The target is a DUF424 family protein from Candidatus Diapherotrites: MLYCKMHNLQNTFILACCDKELIGKTLKDDQREVFIDENFYKGKLIDEPKLAGLLKEAESINLFGKKSVGVAIEKGFISATDIITIDGIEHAIIMKV

The starting binder is a nanobody of 122 residues: QVQLVESGGGSVQPGGSLRLSCVVSGYYFSLLTMGWFRQVPGKGLEWVSGILTLNGLKYYADSVKGRFTISQDNAKNTVYLQMNSLKPEDTAMYYCAAARRESHDFSNMDYWGKGTQVTVSS

Here is the predicted structure of the unmutated complex.
């Protein structure tokens, strides 16, 4: 299960999604740090097939976690080489032109 | 037009601290990738730190990790660089830069400030 929230900023649709267990965690390694903020990521609780549908609709996509990133890889939005790992957690950003 | 205004530079002794500010105008702050870069005269530009303002993901160059902290204040459209434990090799002109895209990559920044001088000497 995944948390997913669609944002509308200046008529740009931004999908923020993370694996359920990541909400409220701070991820930090030698070179990077992020707080998985519920205000940005905690929307509806959805499954992977629903996320696959939403990936088509958003102009910018921000994903944290193996499940969330894995959907984007499976659906061909990114390859494994486009993923960074922070504190053992996969992260991907997808900007559609 | 995006404009970036740095401030907070100055002279300090080794081990001292400074806080740089970069005030952003002319675009929606949360849609920018922001970075701090520095340049010693006669040398190339060096990336120091960056932040994705949308989700707050922070990045640090190896040369500054543990000593520098990047942060943002969305209400003030401002990015900060807190520089602690400053060393003489941190002496440089510091530039704020921005791009109109989210990216893990801080190359090819679109907009640049005029810079603020940081000098670390005895």
């Amino acid at each position: 299960m995944l948390y997913c929230k669609m944002h509308n900023l200046q008529n740009t649709f931004i999908l923020a999604c993370c694996d359920k267990e990541l909400i409220g965690k701070t991820l930090k390694d030698d070179q990077r740090e992020v707080f998985i903020d519920e205000n940005f990521y905690k929307g509806k609780l959805i499954d992977e097939p629903k996320l696959a549908g939403l990936l088509k609709e958003a102009e910018s996509i921000n994903l944290f976690g193996k499940k969330s990133v894995g959907v984007a890889i499976e659906k061909g939005f990114i390859s494994a080489t486009d993923i960074i790992t922070i504190d053992g957690i996969e992260h991907a950003i997808i900007m559609k032109v | 037009q995006v404009q970036l205004v740095e401030s907070g530079g100055g002279s300090v002794q080794p081990g001292g601290s400074l806080r740089l500010s970069c005030v952003v105008s002319g675009y929606y702050f949360s849609l920018l990738t922001m970075g701090w870069f520095r340049q010693v005269p006669g040398k190339g530009l060096e990336w120091v730190s960056g932040i994705l303002t949308l989700n707050g993901l922070k990045y640090y160059a190896d040369s500054v990790k543990g000593r520098f902290t990047i942060s943002q204040d969305n209400a003030k459209n401002t990015v900060y660089l807190q520089m602690n434990s400053l060393k003489p090799e941190d002496t440089a002109m510091y530039y704020c830069a921005a791009a109109r895209r989210e990216s893990h990559d801080f190359s090819n920044m679109d907009y640049w400030g005029k810079g603020t001088q940081v000098t670390v000497s005895s």

Numbering runs sequentially along each chain, not by an antibody scheme, and residues belong to the binder unless marked as the target's. All structures and binding outcomes here are computed predictions, not measurements.

The site is mostly β-strand. In CDR2, Leu54, Asn55 and Leu57 cover target Ile14, Val34, Phe40, Tyr41 and Ile86, while the backbones of Lys58 and framework Tyr60 pair with those of target Glu33 and Gln31. CDR1 meets target Leu9 and Gln10, and CDR3 reaches target Ile84, His91, Ile93 and Met95. Each variant is built on and compared with the best design so far, called the reference.

## Variant 1

Leu52→Trp/Gly56→Leu/Leu57→Ile/Glu102→Gly is predicted to bind far worse. No reliable binding arrangement emerges. Leu52 and Gly56 only graze the target in the reference, so larger side chains may crowd the loop. Glycine also removes the side chain resting on target Ile93 and Met95, but these effects cannot be separated.

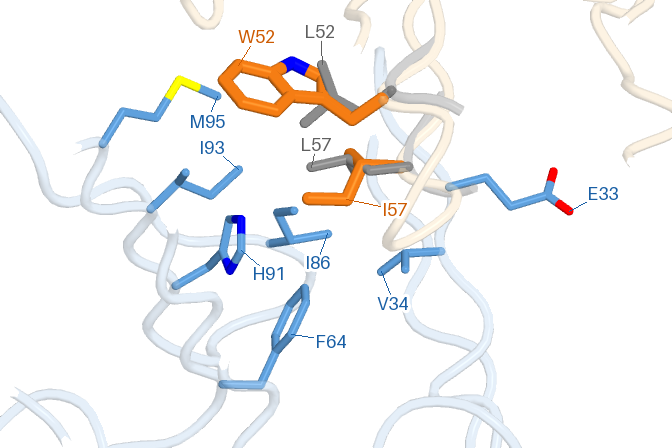
Leu57→Ile and Leu52→Trp near target Val34, Ile86 and Ile93, with old side chains gray, new ones orange and target residues blue. Dashes in these pictures mark polar contacts in a single prediction; the text counts only contacts that most of the models share.

## Variant 2

With Tyr28→Ala/Leu31→Phe/Lys58→Ile/Tyr59→Trp, computed binding goes down. Phe31 keeps target Leu9 as a partner and extends to target Gln10, Thr12 and Ile14. The other swapped positions retain their partners, and His104 gains a hydrogen bond to target His91. The contacts do not explain the decline.

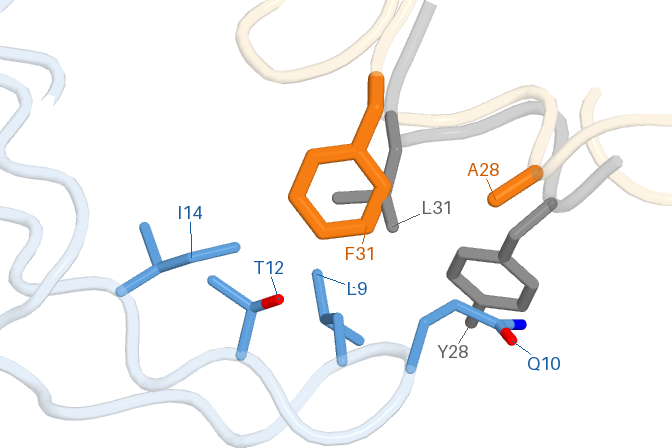
Leu31→Phe and Tyr28→Ala beside target Leu9, Gln10, Thr12 and Ile14.

## Variant 3

Tyr28→Gln/Leu31→Arg/Asn55→Gly/Leu57→Ile comes out far behind in the prediction. The binder cannot be placed with confidence. Plausible costs are the charge introduced where Leu31 met hydrophobic target Leu9, and the removal of the Asn55 side chain from beside target Phe40 and Tyr41.

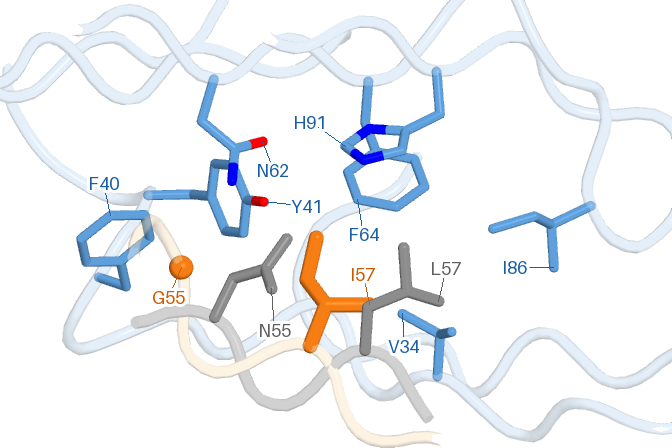
Leu57→Ile and Asn55→Gly with target Val34, Phe40, Tyr41 and Ile86.

## Variant 4

For Tyr28→Leu/Ser30→Asp/Leu31→Phe/Asn55→Asp, predicted affinity decreases sharply. Asn55 lies against target Phe40 and Tyr41 and hydrogen-bonds to the latter, whereas Asp55 bonds to target Asn62 and His91. A neutral amide may suit the aromatic patch better than a carboxylate. However, position 31 also leaves target Leu9 for target Thr12 and Ile14, so the cause is uncertain.

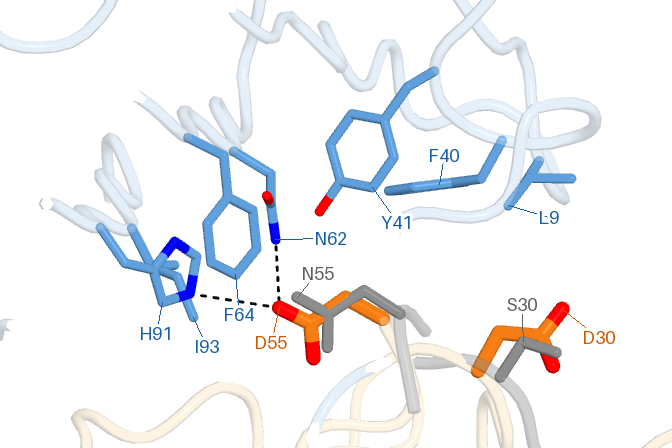
Asn55→Asp and Ser30→Asp with target Leu9, Phe40, Tyr41, Asn62 and His91.

## Variant 5

Leu52→Glu/Thr53→Arg is predicted to bind better and becomes the reference. Where leucine merely brushed target Ile93, Glu52 rests against it and hydrogen-bonds to target His91. Glutamate suits such a mixed surface, having a nonpolar stem and a tip that accepts hydrogen bonds. Position 53 has no steady partner before or after, so Glu52 is the likelier contributor, though the pair changes together.

Nearby contacts shift too: Leu57 gains target His91, Leu54 trades target Ile14 for target Leu9, and Tyr28 leaves target Gln10.

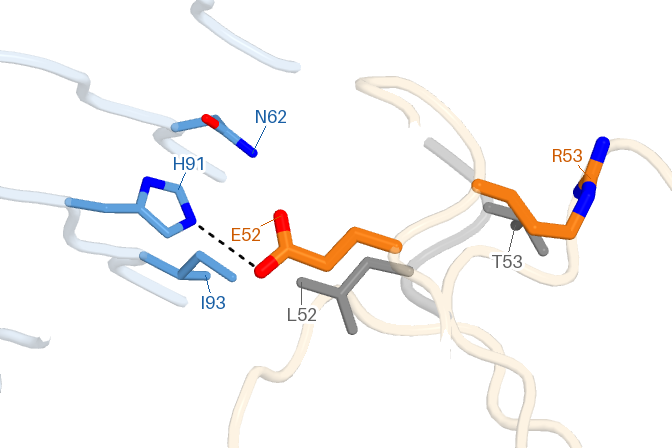
Leu52→Glu and Thr53→Arg near target Asn62, His91 and Ile93.

## Variant 6

Glu102→Gln is predicted to improve binding and is carried forward. In the reference, Glu102 already hydrogen-bonds to target Ser60 and Asn62. Glutamine keeps those bonds and the contact with target Ile93, and also reaches target Met95. A neutral amide probably costs less to shield from water here, and may relieve repulsion with Glu52, which now bonds to target Asn62 as well. Leu32 also settles against target Ile14.

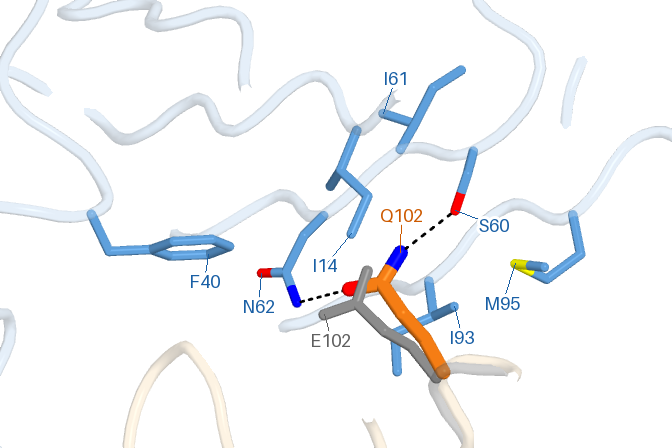
Glu102→Gln among target Ser60, Asn62, Ile93 and Met95.

## Variant 7

Leu57→Val/Ser103→Tyr is predicted to impair binding. The shorter valine keeps target Val34 and Ile86 and meets target Phe64, but loses target His91. Tyr103 finds no steady partner where serine grazed target Ile93. The hydrogen bond from Asn55 switches from target Tyr41 to target Asn62, suggesting that CDR2 sits differently.

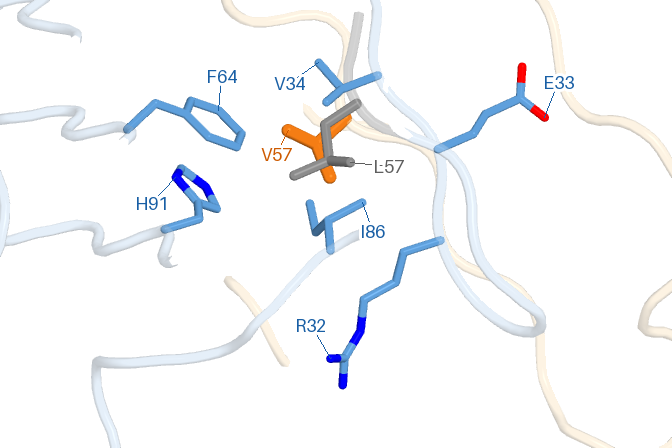
Leu57→Val with target Val34, Phe64, Ile86 and His91.

## Variant 8

With Glu52→Ser, predicted affinity decreases. The hydrogen bonds to target Asn62 and His91 disappear, and Leu32 leaves target Ile14. This single swap suggests that polarity alone is not enough at position 52: the side chain also needs reach.

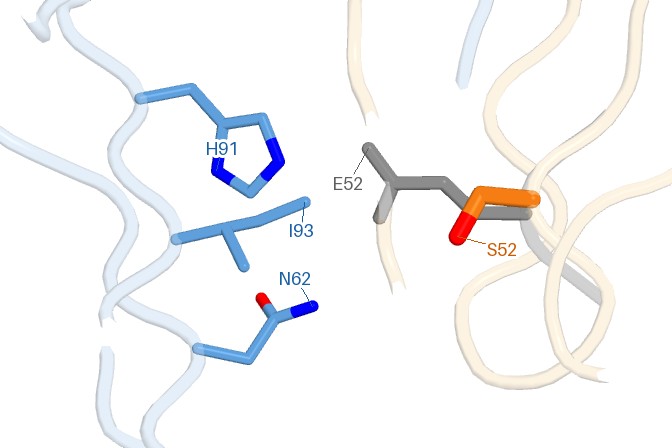
Glu52→Ser near target Asn62, His91 and Ile93.

## Variant 9

Leu54→Met/Lys58→Tyr comes out behind in the prediction. Methionine meets target Leu9 and Phe40 just as leucine does, and Tyr58 keeps the backbone bond to target Glu33. The contacts offer no clear reason for the result.

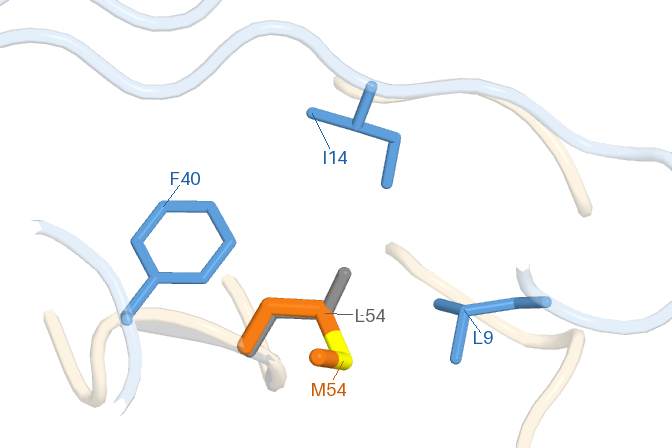
Leu54→Met beside target Leu9, Ile14 and Phe40.

## Variant 10

Leu32→Val/Ser103→Asn leaves computed binding about the same, and the reference stays. Valine gives up target Ile14 and only skims target Leu9, while position 103 remains at the fringe of target Ile93. The contact made by Leu32 therefore seems dispensable.

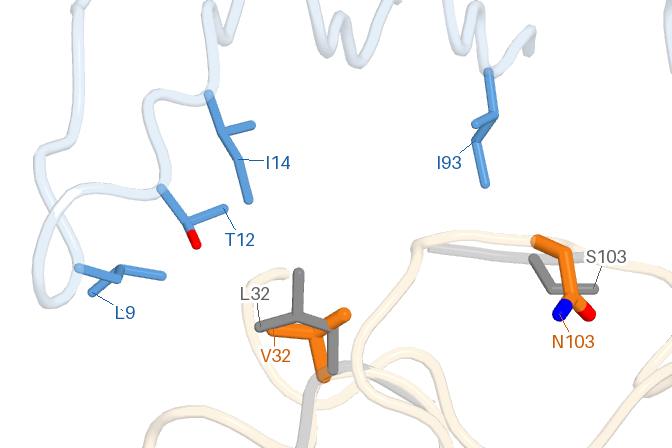
Leu32→Val and Ser103→Asn with target Leu9, Ile14 and Ile93.

## Variant 11

With Phe29→Met/Leu57→Ile/Lys58→His/Arg101→Lys, computed binding goes down steeply. Position 29 loosens its contact with target Gln10, while the other swapped positions keep their partners. Glu52, though unchanged, loses its hydrogen bonds to target Asn62 and His91. The damage may thus be indirect, perhaps because β-branched isoleucine repositions the loop.

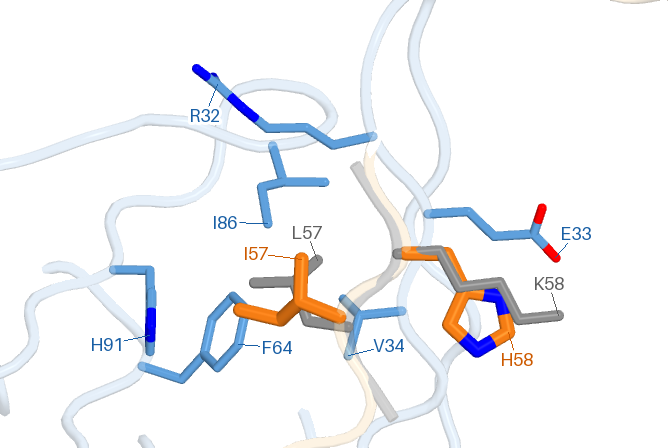
Leu57→Ile and Lys58→His near target Glu33, Val34, Ile86 and His91.

## Variant 12

Phe29→Leu/Glu52→Leu/Leu54→Lys/Leu57→Ser is predicted to impair binding severely. There is no dependable complex to inspect, but the chemistry looks mismatched. Leu52 cannot replace glutamate's hydrogen bonds, lysine brings charge toward target Leu9 and Phe40, and serine offers little to cover target Val34 and Ile86.

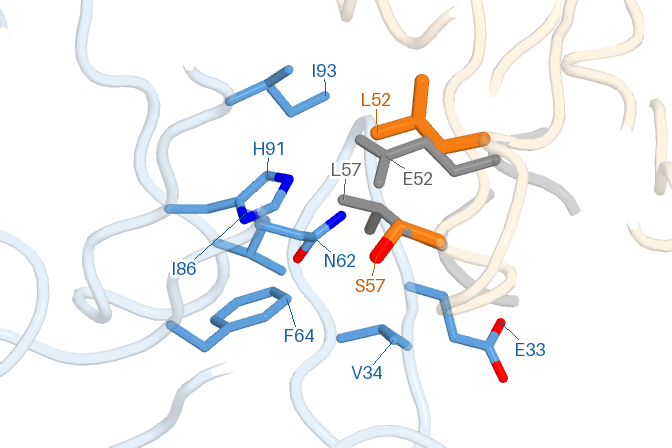
Leu57→Ser and Glu52→Leu, laid onto the reference pose, with target Val34, Asn62, Ile86 and His91.

## Variant 13

Tyr59→Pro is predicted to bind far worse. Tyrosine lies against target Arg32 and Ile84, and with proline the binder finds no convincing placement. Position 59 sits between Lys58 and Tyr60, whose backbones pair with the target. Proline restricts backbone geometry and lacks an amide hydrogen, so it probably disrupts this stretch.

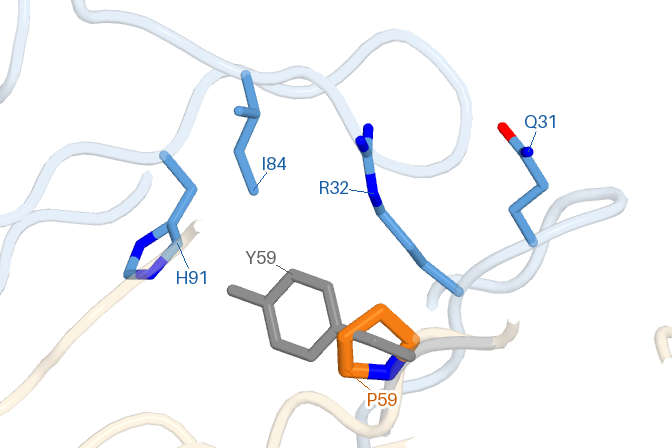
Tyr59→Pro, laid onto the reference pose, near target Gln31, Arg32 and Ile84.

## Variant 14

For Leu32→Arg, predicted affinity decreases. Arginine replaces a snug contact with target Ile14 by glancing ones with target Thr12, Ile14 and Ser60, and Asn55 lets go of target Tyr41. Since valine was tolerated here, the cost more likely comes from added bulk or charge than from the missing leucine contact.

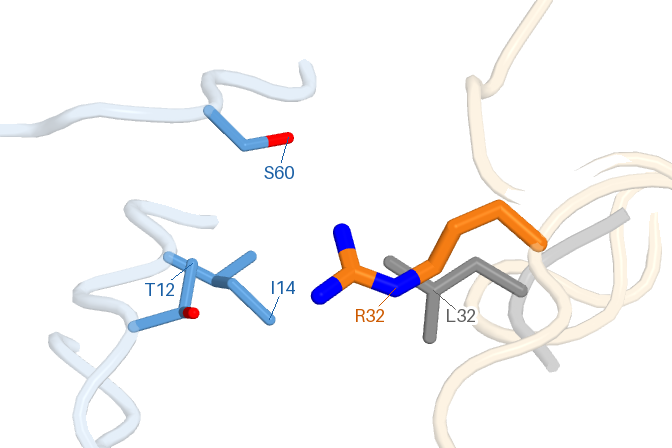
Leu32→Arg beside target Thr12, Ile14 and Ser60.

## Variant 15

Gly56→Asn/Tyr59→Asp/Ala99→Leu/Arg101→Tyr comes out ahead in the prediction and becomes the reference. Asp59 gives up target Ile84 but forms a salt bridge with target Arg32 and a hydrogen bond to target Gln31, which loses its bond to binder Asp62. Asn56 remains peripheral, Leu99 has no steady target contact, and Tyr101 rests on target Met95 as arginine did. Charge pairing is an attractive explanation, but no variant isolates it.

Elsewhere, Ser30 gains a backbone hydrogen bond to target Gln10, and Leu54 regains target Ile14 as Leu32 leaves it. Glu52 keeps its bond to target His91 but loses the one to target Asn62, which appears not to be essential.

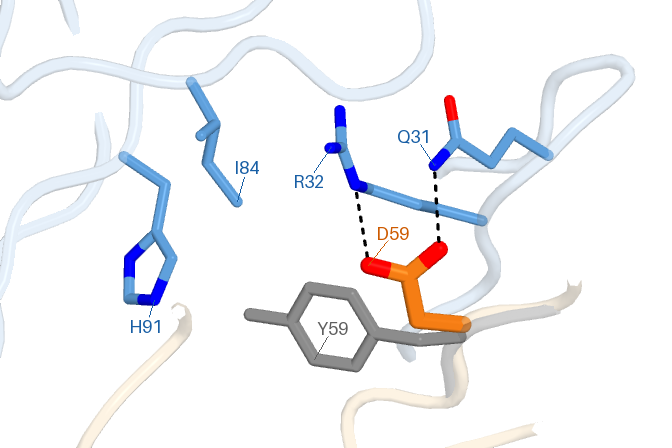
Tyr59→Asp with target Gln31, Arg32 and Ile84.

## Variant 16

With Ser30→Ala/Asn56→Thr/Leu57→Asn/Asp59→Val, computed binding goes down greatly. The binder's position becomes uncertain. Valine cannot form the salt bridge, and asparagine puts a polar group where leucine nestled among target Val34, Phe64, Ile86 and His91. Either swap could contribute.

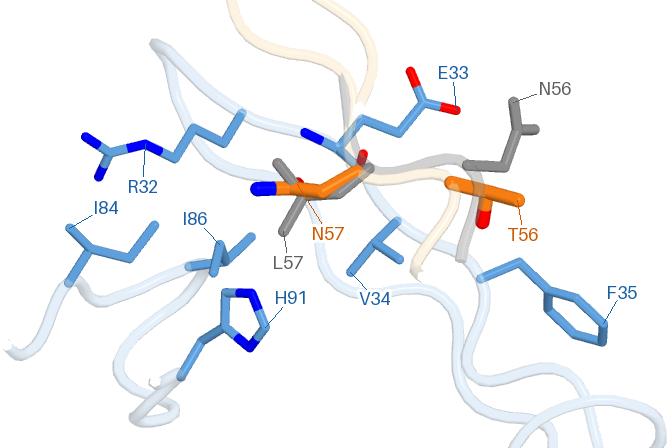
Leu57→Asn and Asn56→Thr, laid onto the reference pose, near target Glu33, Val34 and Ile86.

## Variant 17

Glu52→Ser/Gln102→Arg comes out far behind in the prediction. No trustworthy complex results. Ser52 was already unfavorable in an earlier reference, and arginine may add to the loss by forcing a long, charged side chain into glutamine's place beside target Ser60, Asn62 and Ile93.

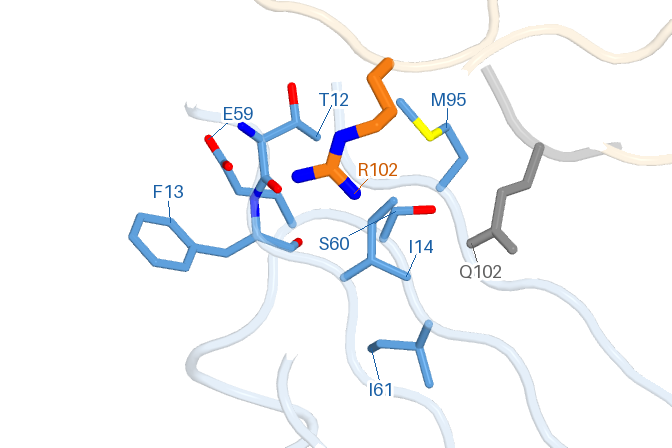
Gln102→Arg, laid onto the reference pose, near target Ile14, Ser60 and Met95.

## What the target wants

The best design is variant 15, which carries Leu52→Glu/Thr53→Arg/Gly56→Asn/Tyr59→Asp/Ala99→Leu/Arg101→Tyr/Glu102→Gln and is predicted to bind far better than the start, with a confidently modelled interface.

Its sequence is: QVQLVESGGGSVQPGGSLRLSCVVSGYYFSLLTMGWFRQVPGKGLEWVSGIERLNNLKDYADSVKGRFTISQDNAKNTVYLQMNSLKPEDTAMYYCAALRYQSHDFSNMDYWGKGTQVTVSS

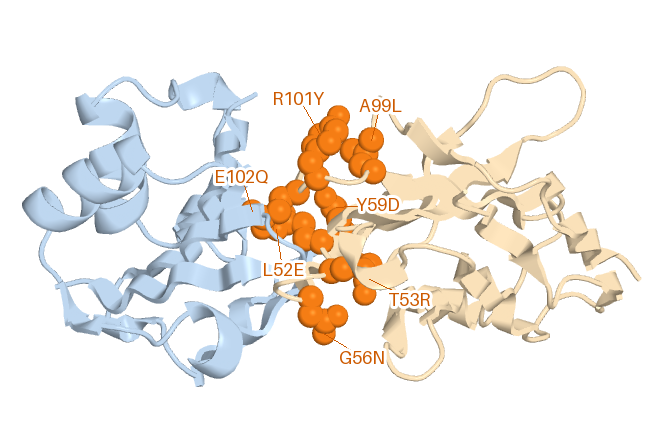
The final complex, with the target pale blue, the binder pale orange and side chains that differ from the start as orange spheres.

The predictions favor a hydrophobic center in CDR2, with Leu54 against target Leu9, Ile14 and Phe40, and Leu57 against target Val34, Phe64 and Ile86. Between them, neutral Asn55 bonds to target Tyr41. Every variant altering these positions falls behind, although none alters one alone. In CDR3, Tyr101 covers target Met95, and His104 covers target Ile84, His91 and Ile93.

Around this center, the predictions favor polar side chains matched in length and charge: glutamate at 52 to reach target His91, neutral glutamine at 102 for target Ser60 and Asn62, and probably aspartate at 59 opposite target Arg32. They argue against shortening position 52 to serine, placing arginine at 32, or putting proline within the backbone pairing at 58 to 60. Less directly, they also discourage polar replacements for Leu54 and Leu57.